# Side-chain edits in a minibinder against a sigma factor domain

The target was the RNA polymerase sigma factor 70 region 4 type 2 domain-containing protein from Oscillospiraceae.

Target sequence: MKHTVCIEDTTEQGETPSPEQLLFEQYDQLDRERFVNLLLEGINTCLSEPQRRRLLKYYFEGQTQEEIAQSENVAHQNVAESLWRAKENLRKFFKKAML

Starting binder sequence: SQAAFDKLSPAEKKAVVKARNEKLLRTVAKRLADLSKAYEAVMAEGAESPKNKKKLEEIERLLAFFSDIYPILAQAVKESQ

Computed backbone of the complex, before any changes:
């Protein structure tokens, strides 16, 4: 739902946010952009090409692990391991980024 | 900036990093909450239409992804402190 800015904003109505809420929304948007950029950096820099491909197929293209395995002519276990390794590599990447 | 960060005392650096990391966790939690609200809104419209079925599938994939990412990020934040 799109919010409209008005001369007088009130928090009780929920239709037009107060000046404080507008400022808070701007900071919240910046935090979202920072998170998205961090996540994309991790995906693009810390995963092998098969790990990245399978993660994208599974989470963003709606393929099951069995469908990925069949389409790539590998055992289901190889796909499961790739996804597990991809998440572990992202964890290590996040750990370094959080320091 | 990195230059400004480097001038901070060790205690100040730890506080800045902790605040930044807590913000990242809150951002992911908010995305999960927003996706859950979107899922419920589409369900309330009616899950039977082909358009809404596709929307639900999309939201489910994003929910699955961010639900897997949150504990990974949370563990990384815990280990950094």
């Amino acid at each position: 739902m799109k919010h409209t800015v008005c001369i007088e904003d009130t928090t009780e109505q929920g239709e037009t946010p107060s000046p404080e809420q507008l400022l808070f929304e701007q900071y919240d948007q910046l935090d979202r952009e920072r998170f998205v950029n961090l996540l994309l950096e991790g995906i693009n820099t810390c995963l092998s090409e098969p790990q990245r491909r399978r993660l994208l197929k599974y989470y963003f293209e709606g393929q099951t692990q069995e469908e990925i395995a069949q389409s790539e002519n590998v055992a289901h276990q190889n796909v499961a391991e790739s996804l597990w390794r991809a998440k572990e590599n992202l964890r290590k990447f996040f750990k370094k980024a959080m320091l | 900036s990195q230059a400004a960060f480097d001038k901070l005392s060790p205690a100040e650096k730890k506080a800045v990093v902790k605040a930044r990391n807590e913000k990242l966790l809150r951002t992911v939690a908010k995305r999960l909450a927003d996706l859950s609200k979107a899922y419920e809104a589409v369900m309330a419209e009616g899950a039977e239409s082909p358009k809404n079925k596709k929307k639900l599938e999309e939201i489910e994939r994003l929910l699955a992804f961010f639900s897997d990412i949150y504990p990974i990020l949370a563990q990384a934040v815990k280990e950094s402190q």

All structures and binding effects were predicted by evaluating computer-built interfaces, and none was measured.

## Charged contacts and the end of helix 3

The first candidate combined binder edits R20Q and R61V. R20, in helix 2, lay against the like-charged target R34 and hydrogen-bonded to the backbone of target A97, while R61, in helix 3, rested on target Y59 and G62. With these edits, the binder was predicted to bind less tightly. No reliable pose emerged, and the effect could not be assigned to either edit.

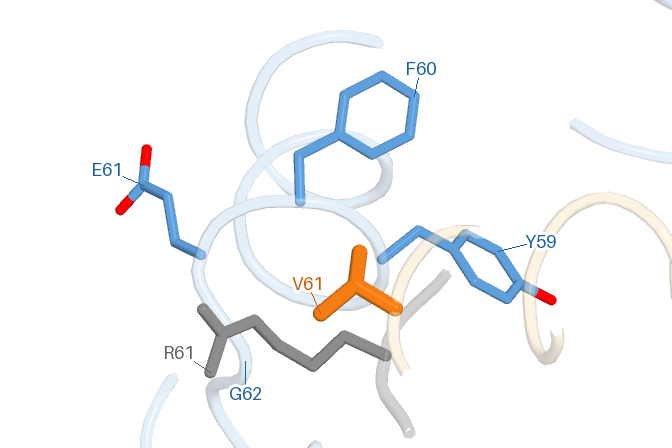
The R61V edit near target Y59, F60, E61 and G62, with the old side chain in gray, the new one in orange and target residues in blue. The close-ups each come from a single predicted structure, whose polar contacts are dashed; some don't hold up in repeat predictions, and the text doesn't count them.

The next candidate paired S49G, in a loop without lasting target contact, with V77Y, at a helix 3 position touching target M98. Predicted recognition of the target was better, and this became the parent sequence. G49 made no steady contact, while Y77 lay against M98. An aromatic ring may cover methionine better than valine does, although the loop edit could also have contributed.

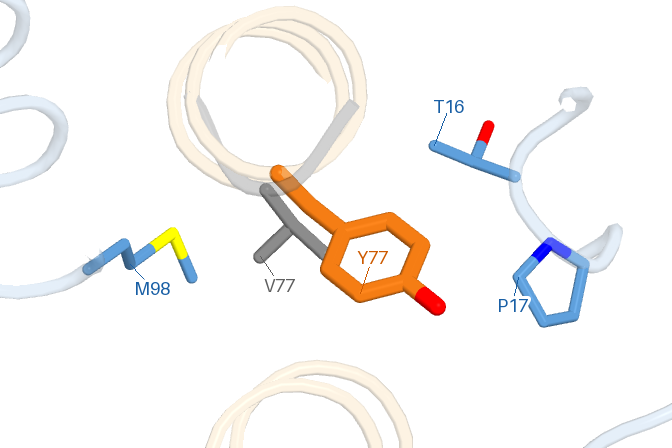
The V77Y edit near target T16, P17 and M98, with the old binder overlaid on the new pose.

A44K altered a noncontacting helix 2 residue, and the accompanying D68A removed a helix 3 carboxylate that hydrogen-bonded to target Y59 and formed a salt bridge with target K87. Computed binding was weaker, and the parent sequence was retained. K44 found no partner, and A68 only grazed Y59 and K87. The missing polar bonds were the likelier cause, though D68A was not tested alone.

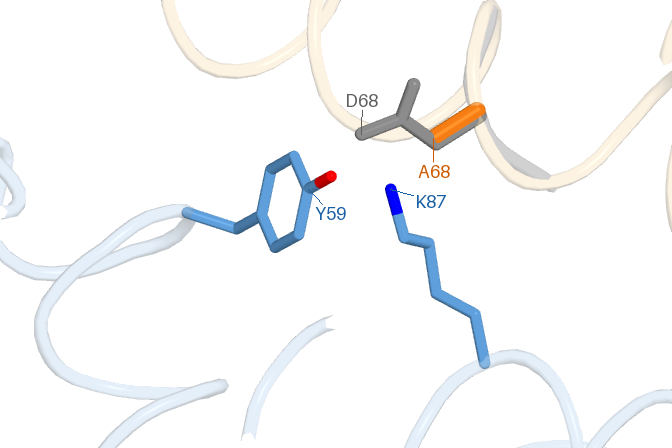
The D68A edit beside target Y59 and K87, with the old binder overlaid on the new pose.

E79F replaced a helix 3 glutamate that formed salt bridges with target R91 and K95. All told, the variant was predicted to bind much more weakly and was set aside. F79 still touched K95 but could not pair with either charge, and binder I72 and L73 lost their contacts with target F94 and M98, respectively. The salt bridges may have held the neighboring nonpolar residues in place.

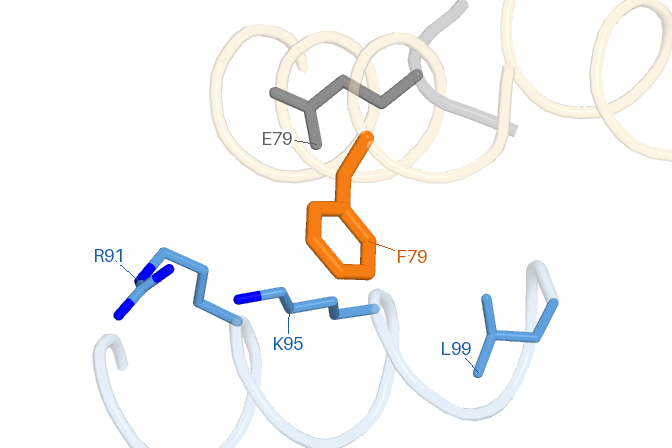
The E79F edit near target R91, K95 and L99.

## The nonpolar face of helix 3

F65W enlarged the binder ring that nestled against target L39, Y59 and F60. With this edit, the binder was expected to bind far less tightly, and the parent sequence stood. The complex had no dependable pose, perhaps because the indole was too bulky for a site that suited a phenyl ring.

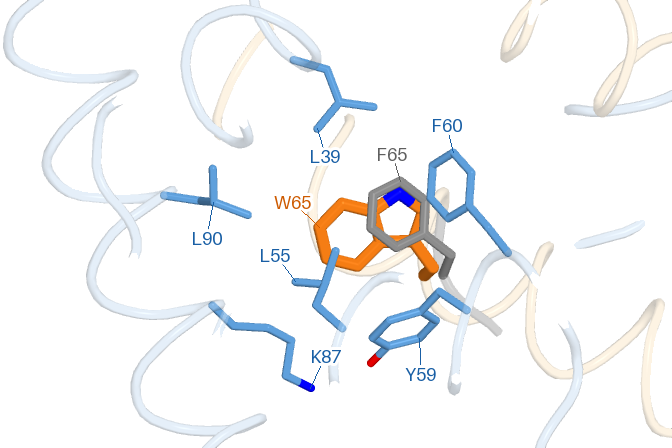
The F65W edit among target L39, L55, Y59, F60, K87 and L90.

Y77F removed the hydroxyl from the binder tyrosine lying on target M98. In this variant, modelled recognition was poorer, so tyrosine stayed. F77 still touched M98, and the contacts did not explain the difference.

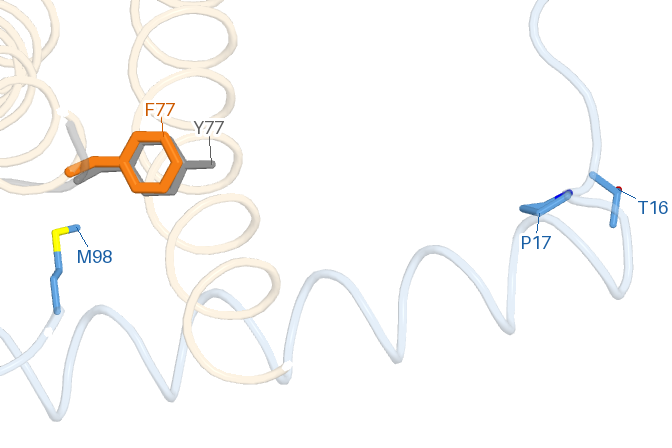
The Y77F edit near target T16, P17 and M98.

L73Q placed an amide where the binder leucine met target F94 and M98. The calculation gave much weaker binding, and the edit was dropped. The pose shifted, with Q73 touching F94 but no longer M98. A polar group was probably ill suited to these hydrophobic neighbors.

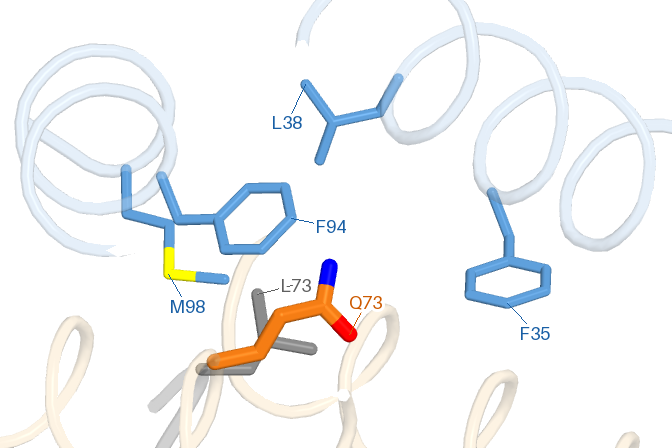
The L73Q edit near target F35, L38, F94 and M98.

R20D reversed the charge of the binder residue beside target R34 and A97, while A76L enlarged an alanine that sat against target F94 and K95. Overall, the candidate was predicted to bind far more weakly and was not kept. Its pose was uncertain. Aspartate might have lost the backbone hydrogen bond to A97, or leucine might have crowded the helix away, but the two effects could not be separated.

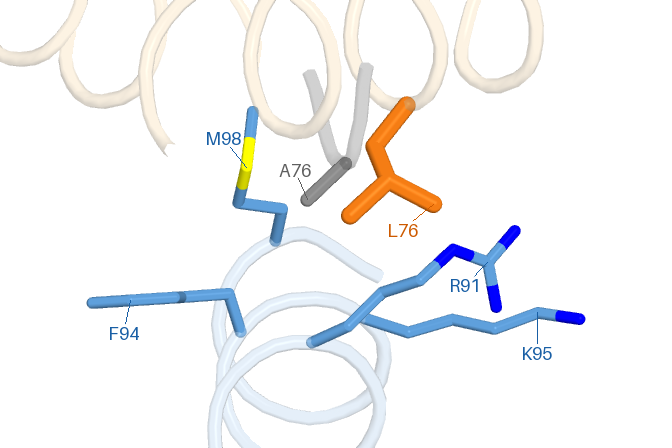
The A76L edit near target R91, F94, K95 and M98.

Y77M exchanged the binder ring on target M98 for a flexible chain. With methionine, the modelled binder bound much less tightly, leaving the parent sequence unchanged. The pose moved and M77 made no lasting contact, suggesting that hydrophobicity alone was insufficient here.

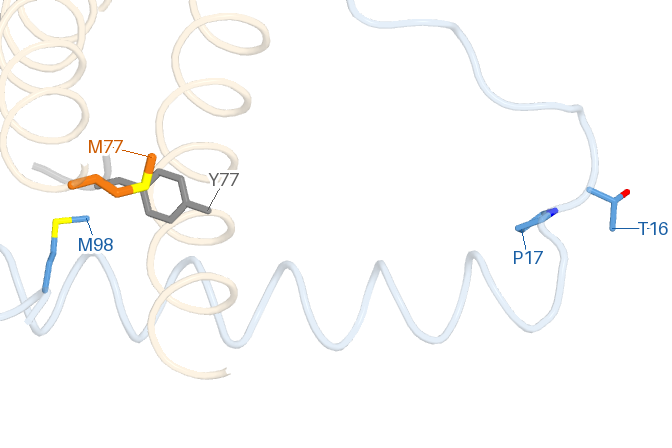
The Y77M edit near target T16, P17 and M98.

Y77I changed the same M98 contact, this time alongside Y70L at a helix 3 position with no steady target partner. Predicted recognition was poorer, and neither edit was carried forward. I77 touched M98, L70 remained without a partner, and binder S80 gained a contact with target L99. The result was consistent with a preference for tyrosine at 77, although Y70L might have shared responsibility.

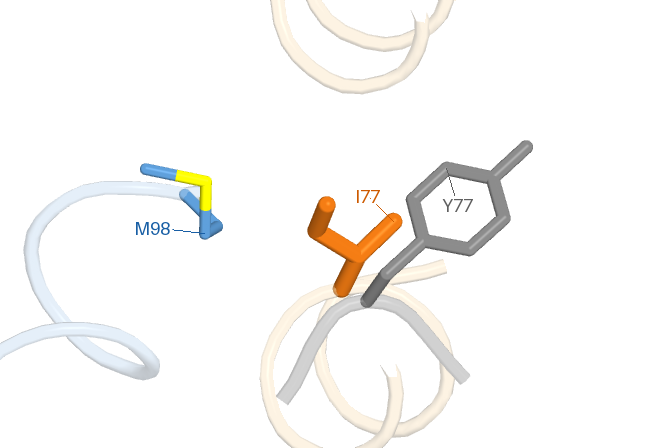
The Y77I edit beside target M98, with the old binder overlaid on the new pose.

## Helix 2 and the surface around target F35

L24E introduced a charge at a helix 2 leucine that contacted target R34, F35, L38 and M98. Computed binding was far weaker, and leucine was retained. E24 formed a salt bridge with R34 but left the nonpolar residues. The pose shifted, separating binder K23 from target D31 and binder T27 from target R32. The new ion pair apparently could not repay the lost packing.

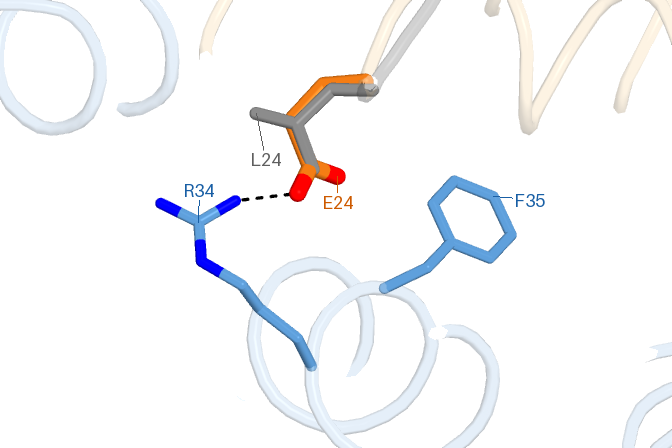
The L24E edit near target R34 and F35, with the old binder overlaid on the new pose.

D34S neutralized a helix 2 aspartate that had no steady contact with the target. On balance, the variant was predicted to bind more strongly, and it became the parent sequence. S34 likewise had no steady partner in this model, so direct contacts did not account for the gain.

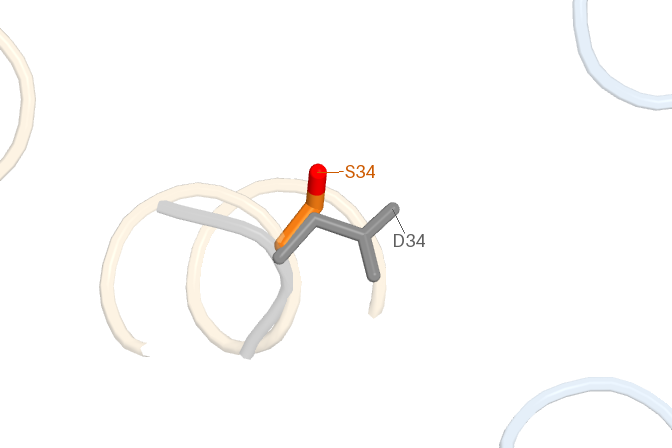
The D34S edit, with the old binder overlaid on the new pose and no target residue close enough to be drawn.

L73A shortened the helix 3 leucine that touched target F94 and M98. With alanine, the binder was predicted to bind far less tightly, and the edit was discarded. No pose could be assigned with confidence. Together with L73Q, this suggested that the position needed both bulk and nonpolar character.

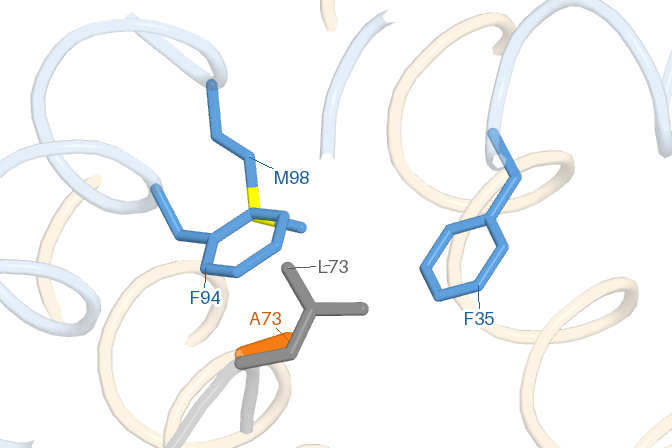
The L73A edit near target F35, F94 and M98.

R31I replaced a helix 2 arginine that had lain against target R32 in the starting design but had no steady contact in the parent sequence. Modelled recognition was much better, and the candidate became the new parent sequence. I31 rested on R32, while binder L73 gained contact with target F35 and binder E79 with target R91. Isoleucine probably relieved charge repulsion and offered a nonpolar surface to the arginine's aliphatic stem.

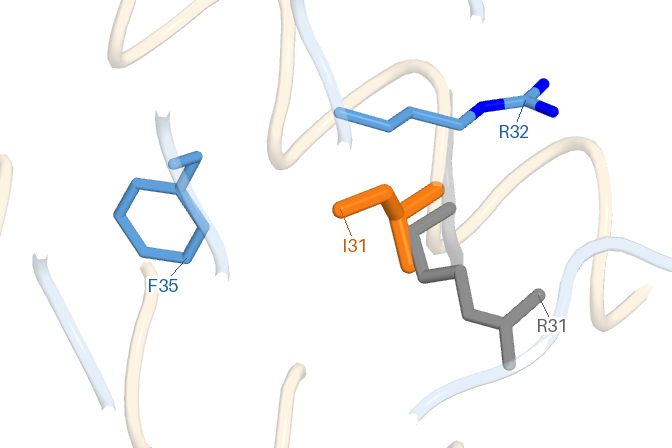
The R31I edit near target R32 and F35.

## Helix 3 from target Y59 to L99

F65Y added a hydroxyl to the binder ring contacting target L39, Y59 and F60. The prediction was for much weaker binding, so phenylalanine remained. Y65 kept the same partners, although binder E79 no longer packed against target R91. Like tryptophan, tyrosine adds size and a polar group, which this largely nonpolar site may not have accommodated.

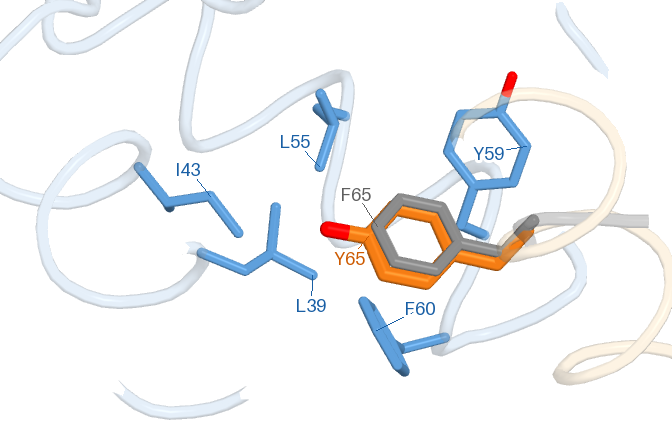
The F65Y edit among target L39, I43, L55, Y59 and F60.

S80E lengthened and charged the serine at the end of helix 3, which touched target M98. All told, the variant was expected to bind more weakly and was not adopted. E80 lay against target K95 and L99 instead, and binder E79 gained a salt bridge with K95 while losing its packing on target R91. The rearrangement may have cost more than the added ion pair supplied.

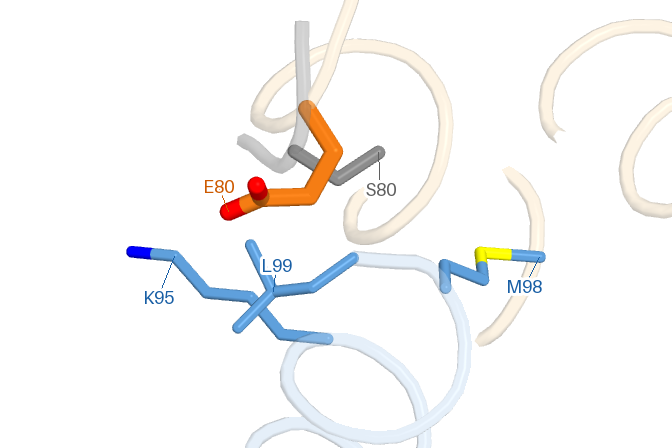
The S80E edit near target K95, M98 and L99.

F66I substituted a branched aliphatic side chain for the helix 3 ring on target F35. With this edit, the binder was predicted to bind about as tightly, and the parent sequence was kept. I66 still touched F35, which gained binder L24 and I31 as partners but lost L73, and binder F65 reached target L55. Neighboring side chains seemed able to compensate for the ring.

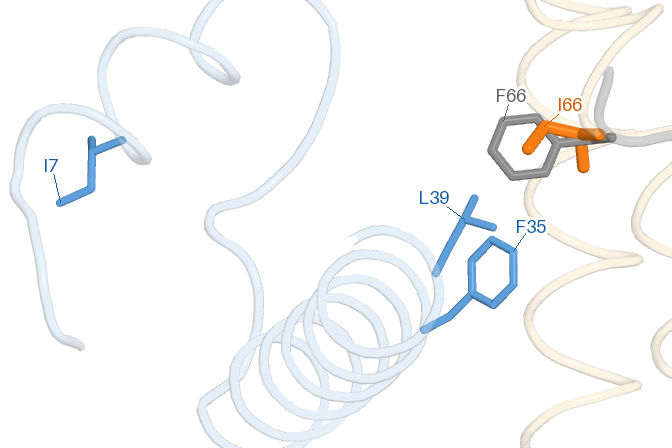
The F66I edit near target I7, F35 and L39.

## What the interface asks of a binder

The best design carried R31I, D34S, S49G and V77Y, and was predicted to bind far better than the starting binder, with a confidently modelled interface.

Final binder sequence: SQAAFDKLSPAEKKAVVKARNEKLLRTVAKILASLSKAYEAVMAEGAEGPKNKKKLEEIERLLAFFSDIYPILAQAYKESQ

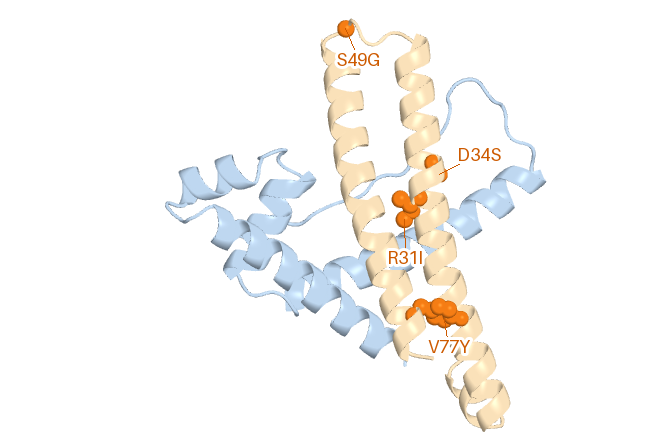
The whole final complex, with the target in pale blue, the binder in pale orange and side chains that differ from the start as orange spheres.

The predictions favored a nonpolar core built on helix 3. Binder position 65 preferred phenylalanine against target L39, Y59 and F60, and position 73 preferred leucine against target F35, F94 and M98. Tyrosine was the favored residue at 77, on target M98, whereas position 66 accepted phenylalanine or isoleucine on target F35. In helix 2, leucine was preferred to glutamate at 24, although it made no steady contact in the final model.

Around this core, the predictions favored acidic residues facing the target's basic ones: E79 toward R91 and K95 and, less certainly, D68 toward K87 and Y59. Near target R32 they favored neutral side chains, with isoleucine at 31 and serine at 34, the latter hydrogen-bonding to R32 in the final model. Binder R20, R61 and A76 also contacted the target, but were edited only in pairs, so their individual requirements remained unresolved.

The predictions argued against enlarging position 65, shrinking 73 or making it polar, removing the charge at 79, and placing arginine opposite target R32. They also disfavored glutamate at 24 or 80, where a new salt bridge came at the expense of existing packing.